What single and paired substitutions do in an antibody Fv against a putative transcriptional regulator

The target is a DNA-binding protein, a putative transcriptional regulator from Alphaproteobacteria.

Target sequence: MTDFGQRLIQAAQEAVAIARGEAEAGSYVLHRPLVIDMRAIREALGLTQDAFAARYRVPLETVRNLEQGRAQPDPAMQAYLTVISREPEIVRRVLETA

Starting antibody, heavy and light variable domains: VH: EVQLVESGGGLVQPGGSLRLSCAASGFTSSIGVTHWVRQAPGKGLEWVASIGAPEDNTYYADSVKGRFTISADTSKNTAYLQMNSLRAEDTAVYYCARDAFNIYRSDENFFAYWGQGTLVTVSS VL: DIQMTQSPSSLSASVGDRVTITCRASQSIGDYLAWYQQKPGKAPKLLIYSASNLQSGVPSRFSGSRSGTDFTLTISSLQPEDFATYYCQQRYDPPLGRTFGQGTKVEIK

A model of the two together, with the target as the first chain:
């Protein structure tokens, strides 16, 4: 495995640990904490802010604040966004009352 | 190994119809947006349409709205562009494209994956 | 609507030249800009994302920068394989944040 490839794998593992709140605070002092980007998930679904808010039951103002950087997702929101990114159809089905 | 393969291009008369396909393979994410981008001979790139999966929200350029329909069949990992009421100005190479997906950095999510293109010629 | 004004529309250069291409956005788009290279008969290829980050496999002679709403693609020492058309693309304005510049053709002098 190349040295670059090893660094890439470690960075991805560290990002997952930071996103889950598992990393020690000092372990990433020299680089920015990685938080899940609401806009990345919403745009990958092809949704407007309004449509995302309605379909995934996140208050629209929360979506706006997170995308504008006025707030950061708390651990529960990060977990929810991760689940949406992996299993959007299951989440939609569970939330729908049809 | 990620691949996108377009098909369905050809020669058609004005007013005719064609259906383009974009078959995707090697993608690991269950979400993503598929785009159609066209390029007339000697001209620049023009975004045509987009569809999100699995939400199936669709978006169209004004130049094709009402004439083109984008759709997807997730069971086949294939997107389609149904082109009706074709005009000479629709003559172009049609590419399909998909975004890179980084859940931490939306500013990294650009068209990293492109097919080879399929030529549509509309001539009277 | 965010307009992307790309310049020049074409340029002629020799191997070894420093080449600069610019895009201007009609409003602030942060780093939501990418550069693509397209060779005749081929699909576009992503070169730079987030205004300044090189895509994997892109030579280090390519660089991107931003100053306000002005974005620059630079090729520090033009190589024979770099004669192509270059496009910028913004992706700040969803759902239609897919606006391309009109392109810059780099030709052999």
């Amino acid at each position: 495995m190349t040295d670059f490839g090893q660094r890439l794998i470690q960075a991805a593992q560290e990002a997952v640990a930071i996103a889950r709140g598992e990393a020690e605070a000092g372990s990433y002092v020299l680089h920015r904490p990685l938080v899940i980007d609401m806009r990345a998930i919403r745009e990958a679904l092809g949704l407007t802010q309004d449509a995302f808010a309605a379909r995934y039951r996140v208050p629209l103002e929360t979506v706006r604040n997170l995308e504008q950087g006025r707030a950061q997702p708390d651990p529960a929101m990060q977990a929810y966004l991760t689940v949406i990114s992996r299993e959007p159809e299951i989440v939609r089905r569970v939330l729908e009352t049809a | 190994e990620v691949q996108l393969v377009e098909s369905g291009g050809g020669l058609v008369q004005p007013g005719g119809s064609l259906r383009l396909s974009c078959a995707a393979s090697g993608f690991t994410s269950s979400i993503g947006v598929t785009h159609w981008v066209r390029q007339a001979p000697g001209k620049g790139l023009e975004w045509v349409a987009s569809i999100g999966a699995p939400e199936d929200n669709t978006y169209y350029a004004d130049s094709v709205k009402g004439r083109f329909t984008i759709s997807a069949d997730t069971s086949k990992n294939t997107a389609y562009l149904q082109m009706n009421s074709l005009r000479a100005e629709d003559t172009a190479v049609y590419y399909c494209a998909r975004d890179a997906f980084n859940i931490y950095r939306s500013d990294e999510n650009f068209f990293a994956y492109w097919g080879q293109g399929t030529l549509v010629t509309v001539s009277s | 609507d965010i307009q992307m004004t790309q310049s020049p529309s074409s340029l002629s250069a020799s191997v070894g030249d420093r080449v600069t291409i610019t895009c201007r956005a009609s409003q602030s788009i942060g780093d939501y800009l990418a550069w693509y290279q397209q060779k005749p008969g081929k699909a576009p290829k992503l070169l730079i994302y987030s205004a300044s980050n090189l895509q994997s496999g892109v030579p280090s002679r390519f660089s991107g920068s931003r100053s306000g709403t002005d974005f620059t693609l630079t090729i520090s020492s033009l190589q024979p394989e770099d004669f192509a058309t270059y496009y910028c693309q913004q992706r700040y304005d969803p759902p239609l944040g897919r606006t391309f510049g009109q392109g810059t053709k780099v030709e052999i002098k």

Structures and binding effects alike are computed, not measured, so however plausible they look, they remain predictions. Residues are numbered sequentially along each chain.

Trial 1 makes one substitution, heavy V33L, in CDR-H1. Predicted binding is improved, and Leu33 enters the working design. In the starting antibody, heavy Val33 rests against the target's Ala44. Leu33 lies against the neighbouring Glu43 instead, while heavy Ile31, in the same loop, picks up contact with the target's Ile41. Heavy Asn57 loses its contact with the target's Leu47. One neighbour is largely traded for another, so the contacts explain little; the larger side chain may simply fill the space better.

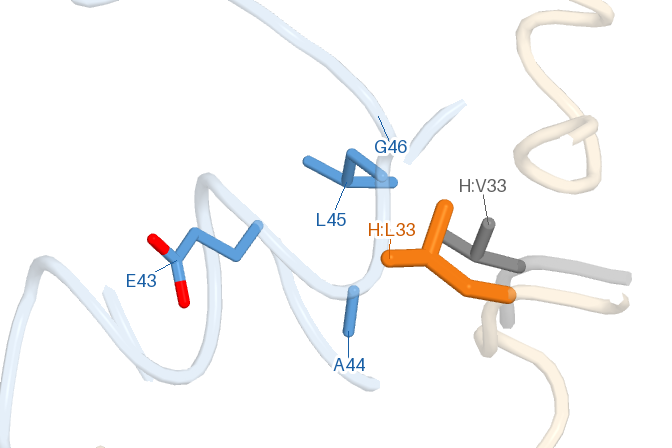
Close-up of heavy V33L, with the old side chain in gray, the new one in orange and the target's Glu43, Ala44, Leu45 and Gly46 in blue. Dashes in these pictures mark polar contacts in a single prediction; the text goes by what most predictions agree on, which may be fewer bonds.

Trial 2 pairs heavy P54A in CDR-H2 with light Y32T in CDR-L1. The pair is predicted to bind more weakly, so the working design keeps Pro54 and Tyr32. Heavy Pro54 sits against the target's Pro88 and Glu89, on a helix; Ala54 makes only slight contact with Arg55 and Glu89. Light Tyr32 lies against the target's Arg39, and Thr32 reaches nothing. Heavy Ile31 and Leu33 also lose contacts. Heavy Asp56 gains a salt bridge with the target's Arg55, and the side chain of heavy Asn57 gains a hydrogen bond to the backbone of Leu45, yet neither rescues the prediction. A likely reason is that both new side chains are smaller and cover less of the target, though the pair cannot say which matters more.

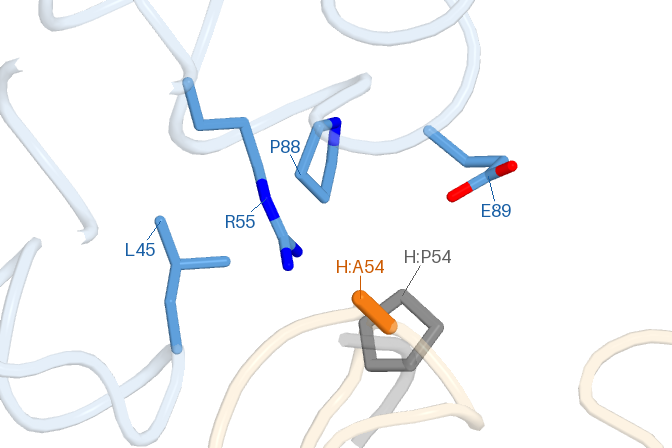
Close-up of heavy P54A, with the target's Leu45, Arg55, Pro88 and Glu89.

Trial 3 combines heavy Y59L in CDR-H2 with heavy S106N in CDR-H3. Predicted binding is strongly reduced, and both residues revert. The side chain of heavy Tyr59 hydrogen-bonds to the backbone of the target's Gly46; Leu59 makes no lasting contact at all. Position 106 changes far less: Asn106 keeps both the backbone and the side-chain hydrogen bond to the target's Asp37 and stays against Arg39 and Ala40. The contacts therefore point towards position 59, where leucine has no hydroxyl to replace the lost hydrogen bond, but the two substitutions are not separated. Light Arg91 also loses its backbone hydrogen bond to the target's Arg39.

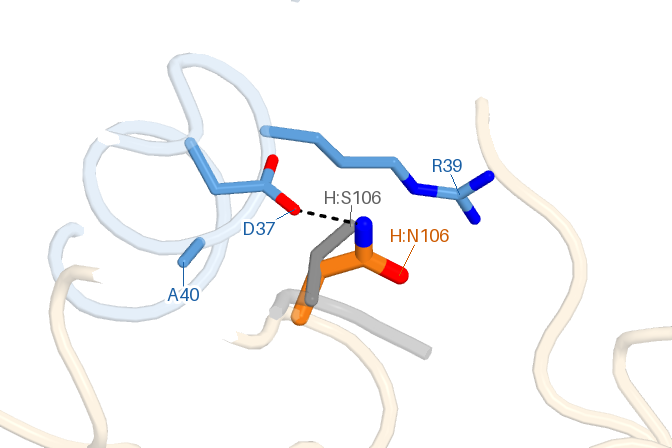
Close-up of heavy S106N, with the target's Asp37, Arg39 and Ala40.

Trial 4 pairs heavy D107E with heavy N109L, both in CDR-H3. The pair is predicted to bind more tightly, and both residues join the working design. Heavy Asn109 only grazes the target's Ala40, whereas Leu109 settles against Ala40 and Glu43. Heavy Asp107 has no real contact; Glu107 extends further and comes near the target's Asp37, a like charge that should not help by itself. Light Arg91 and Tyr92 lose their backbone hydrogen bonds to Arg39. The new nonpolar contact made by Leu109 is the more obvious source of the gain, but that is an inference from a joint result.

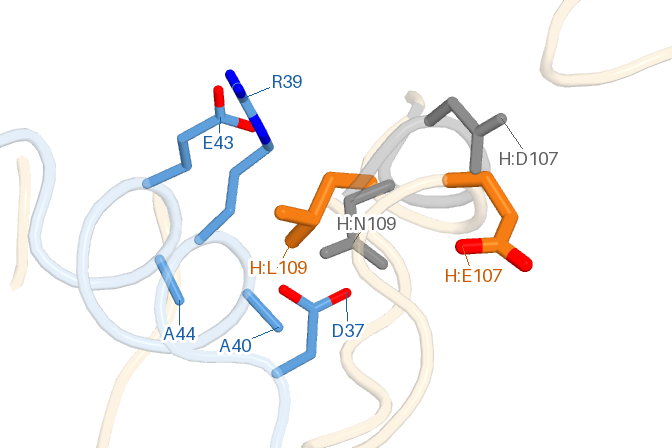
Close-up of heavy N109L and heavy D107E, with the old binder laid onto the new pose and the target's Asp37, Arg39, Ala40, Glu43 and Ala44.

Trial 5 brings together heavy P54L in CDR-H2 and heavy F111M in CDR-H3. Predicted binding is improved, and the working design takes up both. Where Pro54 touches the target's Pro88 and Glu89, Leu54 touches those two and Arg55 as well. Position 111 has no lasting target contact before or after. Elsewhere, the side chain of heavy Asn57 now hydrogen-bonds to the backbone of Leu45 and light Tyr32 to Glu43, while heavy Ser30 loses its hydrogen bonds to the backbones of Ser85 and Arg86. The wider nonpolar reach of Leu54 probably contributes, though an indirect effect of Met111 cannot be excluded.

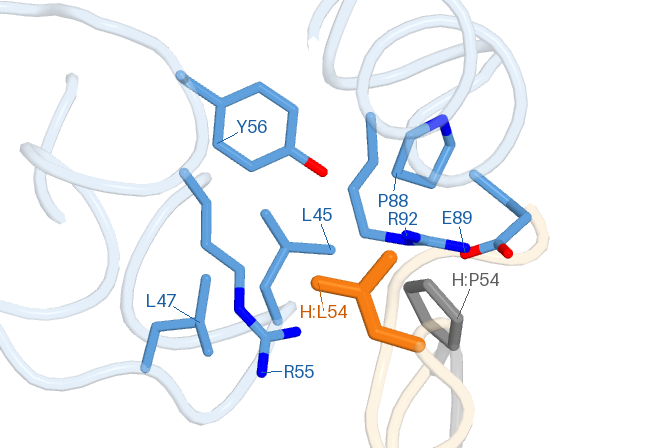
Close-up of heavy P54L, with the target's Leu45, Leu47, Arg55, Tyr56, Pro88, Glu89 and Arg92.

Trial 6 tests heavy N57P in CDR-H2 together with heavy S106K in CDR-H3. This version is predicted to bind more weakly, and the working design stays as it is. Pro57 gains contact with the target's Gly46 and Leu47 but gives up the hydrogen bond to the backbone of Leu45, which a proline side chain cannot make. Lys106 forms a salt bridge with the target's Asp37, yet both of Ser106's hydrogen bonds to that residue disappear. The opposite charge looks attractive on paper, but it does not offset the losses across the pair.

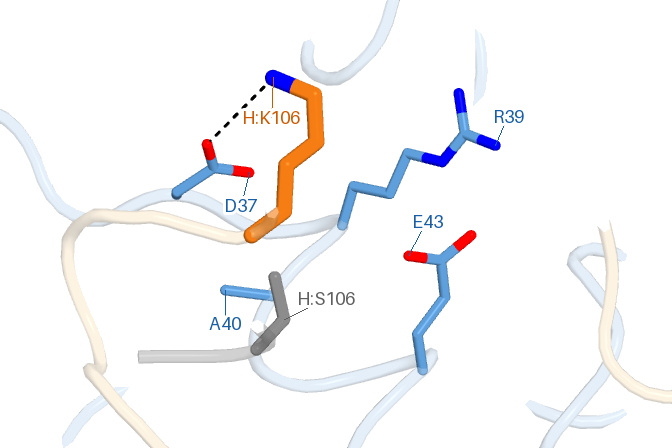
Close-up of heavy S106K, with the target's Asp37, Arg39, Ala40 and Glu43.

Trial 7 changes a single CDR-H3 residue, heavy F101I. Predicted binding is reduced, and Phe101 is retained. Here the effect belongs to one position. Phe101 lies among the target's Ala40, Ile41, Ala44 and Ser85, a mostly small and nonpolar patch on its helices; Ile101 keeps only a marginal contact with Ala44. Isoleucine is just as greasy but smaller and has no aromatic ring, so it probably cannot cover the same patch.

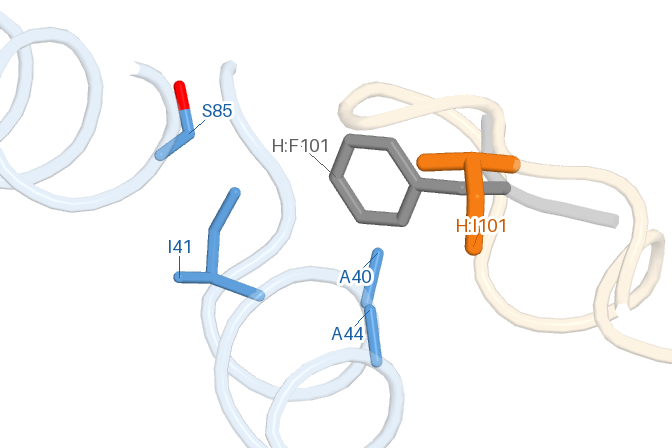
Close-up of heavy F101I, with the target's Ala40, Ile41, Ala44 and Ser85.

Trial 8 is heavy E107L, again alone and again in CDR-H3. It is predicted to bind more weakly, and Glu107 remains. In the working design Glu107 now forms a salt bridge with the target's Arg32, despite lying near the like-charged Asp37. Leu107 has no lasting target contact. The likely reason is charge: leucine cannot pair with Arg32, and escaping Asp37 does not make up for it.

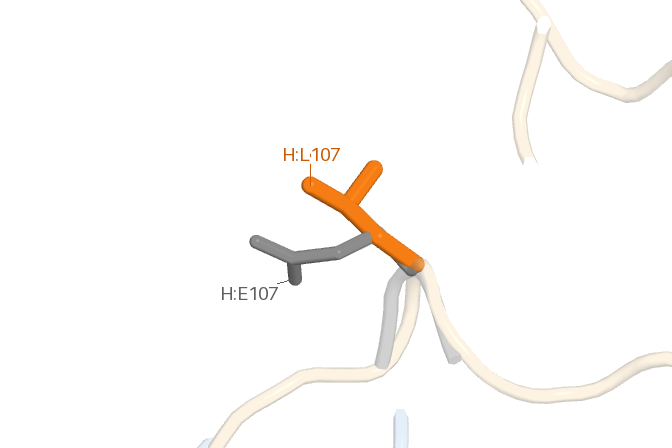
Close-up of heavy E107L, with the old binder laid onto the new pose; no target residue is close enough to be drawn.

Trial 9 joins heavy L33K in CDR-H1 to heavy N57Q in CDR-H2. Predicted binding is reduced, and neither is kept. Leu33, which by now sits against the target's Gly46, gives way to a lysine that only skims Glu43, Ala44 and Gly46, with no salt bridge to Glu43. Gln57 gains contact with Gly46 and Leu47 but loses Asn57's hydrogen bond to the backbone of Leu45. That lost polar contact is a plausible part of the cost, although Lys33 may share the blame.

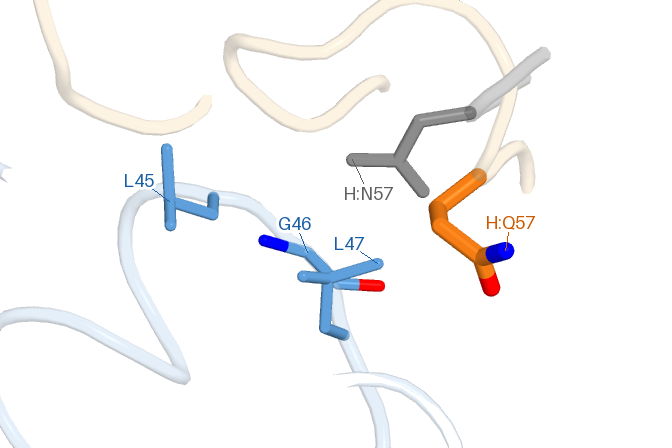
Close-up of heavy N57Q, with the target's Leu45, Gly46 and Leu47.

Trial 10 places two larger residues in CDR-H2, heavy G52R and heavy N57F. Predicted binding is strongly reduced, and the working design is unchanged. Arg52 does gain contacts, including a side-chain hydrogen bond to the backbone of the target's Leu45, but it also comes close to the target's Arg55. Phe57 touches Leu47 and Arg55 while losing the hydrogen bond that Asn57 makes. Heavy Leu54 loses contact with Arg55, and heavy Ile31 with Ile41. Repulsion between the two arginines may be part of the problem; the pair does not isolate it.

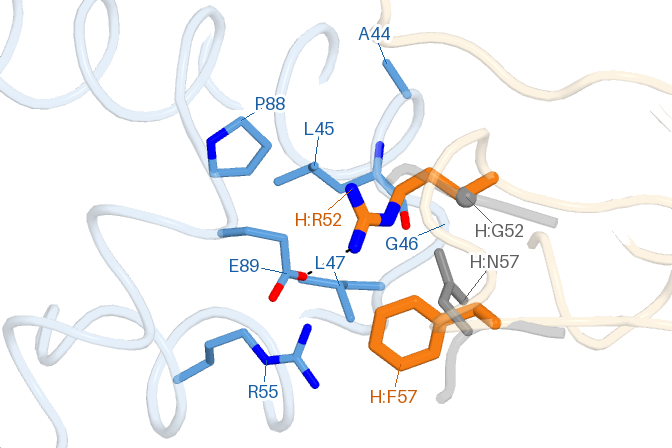
Close-up of heavy G52R and heavy N57F, with the target's Ala44, Leu45, Gly46, Leu47, Arg55, Pro88 and Glu89.

Trial 11 couples heavy Y104M in CDR-H3 with light R91H in CDR-L3. The pair is predicted to bind far more weakly, and both substitutions are dropped. Heavy Tyr104 covers the target loop at Leu34, Val35 and Ile36; Met104 keeps the first two but loses Ile36. Light Arg91 holds a salt bridge with the target's Glu43, which His91 only brushes. Histidine is mostly uncharged at neutral pH, so it is probably a poorer partner for that glutamate, but the share of each substitution stays unknown.

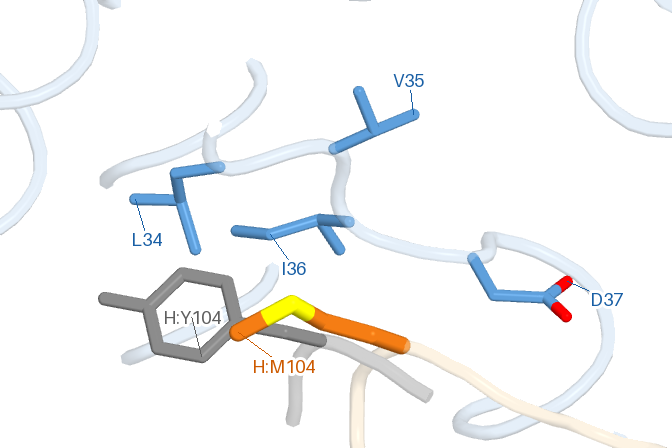
Close-up of heavy Y104M, with the target's Leu34, Val35, Ile36 and Asp37.

Trial 12 pairs heavy L33N in CDR-H1 with heavy E55R in CDR-H2. Predicted binding is essentially unchanged, so the working design keeps Leu33 and Glu55. Asn33 replaces leucine's contact with Gly46 by a side-chain hydrogen bond to the backbone of the target's Glu43 and contact with Ala44. Heavy Glu55 has no lasting contact in the working design; as arginine, it makes a backbone hydrogen bond to the target's Glu89. These gains may roughly balance the lost leucine contact, or one substitution may mask the other.

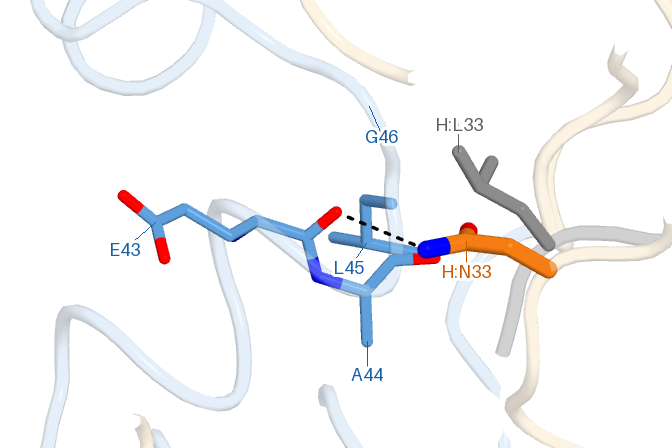
Close-up of heavy L33N, with the target's Glu43, Ala44, Leu45 and Gly46.

Trial 13 is light N53S, in CDR-L2. Predicted binding is unchanged, and Asn53 stays. Neither residue has a lasting contact with the target, which fits the absence of any effect.

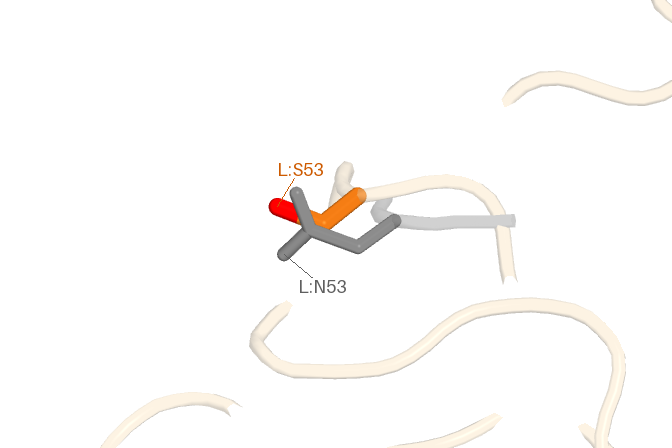
Close-up of light N53S; no target residue is close enough to be drawn.

Trial 14 is light Y32F, in CDR-L1. Here too predicted binding is about the same, and Tyr32 is left in place. Tyr32 hydrogen-bonds to the target's Glu43 and rests against it. Phe32, lacking the hydroxyl, makes only light contact with Arg39 and Glu43. That hydrogen bond therefore seems to add little in the model.

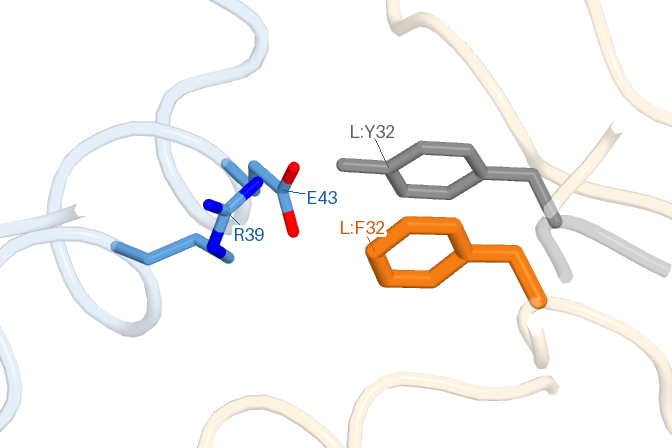
Close-up of light Y32F, with the target's Arg39 and Glu43.

Trial 15 combines heavy L54V in CDR-H2 with heavy Y104N in CDR-H3. Predicted binding is reduced, and neither is adopted. Val54 keeps Pro88 but loses the target's Arg55 and Glu89. Asn104 gains a side-chain hydrogen bond to the backbone of Val35 but touches only Leu34 with the rest of its surface, giving up Tyr104's cover of Val35 and Ile36. Both new side chains are smaller, so lost contact area is the likely common cause.

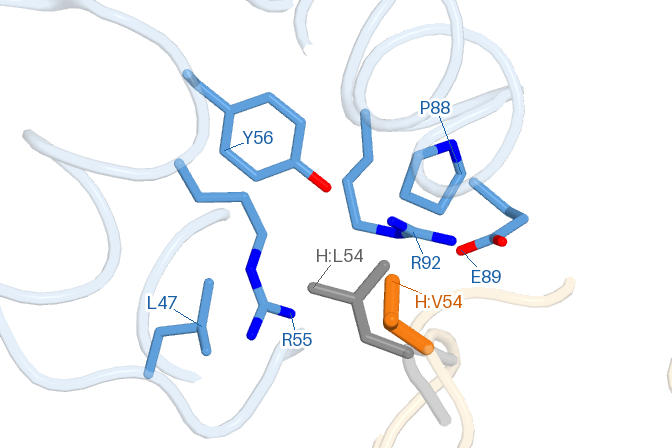
Close-up of heavy L54V, with the target's Leu47, Arg55, Tyr56, Pro88, Glu89 and Arg92.

The overall best is thus the working design from trial 5, carrying heavy V33L, P54L, D107E, N109L and F111M. It is predicted to bind much more tightly than the starting antibody.

Final design, heavy and light variable domains: VH: EVQLVESGGGLVQPGGSLRLSCAASGFTSSIGLTHWVRQAPGKGLEWVASIGALEDNTYYADSVKGRFTISADTSKNTAYLQMNSLRAEDTAVYYCARDAFNIYRSEELFMAYWGQGTLVTVSS VL: DIQMTQSPSSLSASVGDRVTITCRASQSIGDYLAWYQQKPGKAPKLLIYSASNLQSGVPSRFSGSRSGTDFTLTISSLQPEDFATYYCQQRYDPPLGRTFGQGTKVEIK

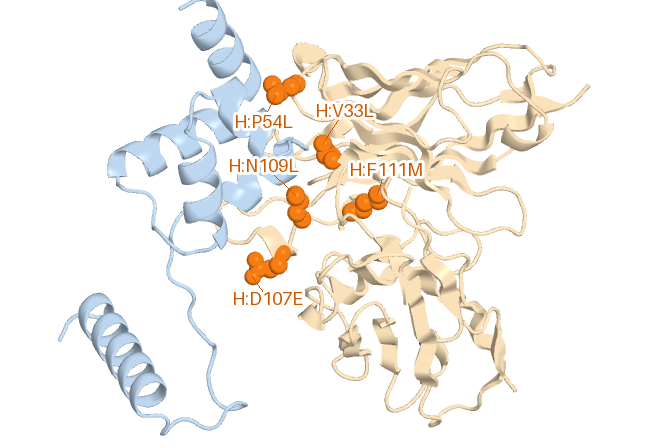
The whole final complex, with the target in pale blue, the binder in pale orange and the side chains that differ from the start as orange spheres.

What the predictions favor for this target is a heavy chain that carries most of the interface. The clearest lessons come from single substitutions. Heavy 101 wants a large aromatic: Phe covers the Ala40, Ile41, Ala44 and Ser85 patch, and Ile does not. Heavy 107 wants a glutamate that can pair with the target's Arg32, not a leucine. At heavy 33, Leu is favored over Val; Asn may be tolerated, while Lys appears only in a weakened pair.

Other lessons rest on pairs and are less certain. Heavy 54 seems to want leucine, long enough to span Arg55, Pro88 and Glu89; Ala and Val both touch less. Heavy 109 also appears to suit leucine, against Glu43 and Ala44. Heavy 57 is best left as Asn, since Pro, Gln and Phe all lose its hydrogen bond to the backbone of Leu45. Heavy 104 favors Tyr over Met or Asn, both of which give up Ile36. Keeping Tyr at heavy 59, Ser at heavy 106 and Arg at light 91 is the cautious choice, as no variant there is tested alone.

Avoid trimming side chains that cover the target, and be wary of adding positive charge near its Arg55, as at heavy 52. New contacts are not enough if they displace established ones. Light 53 appears free to vary, and light 32 accepts Phe as readily as Tyr, so both could be chosen for other reasons.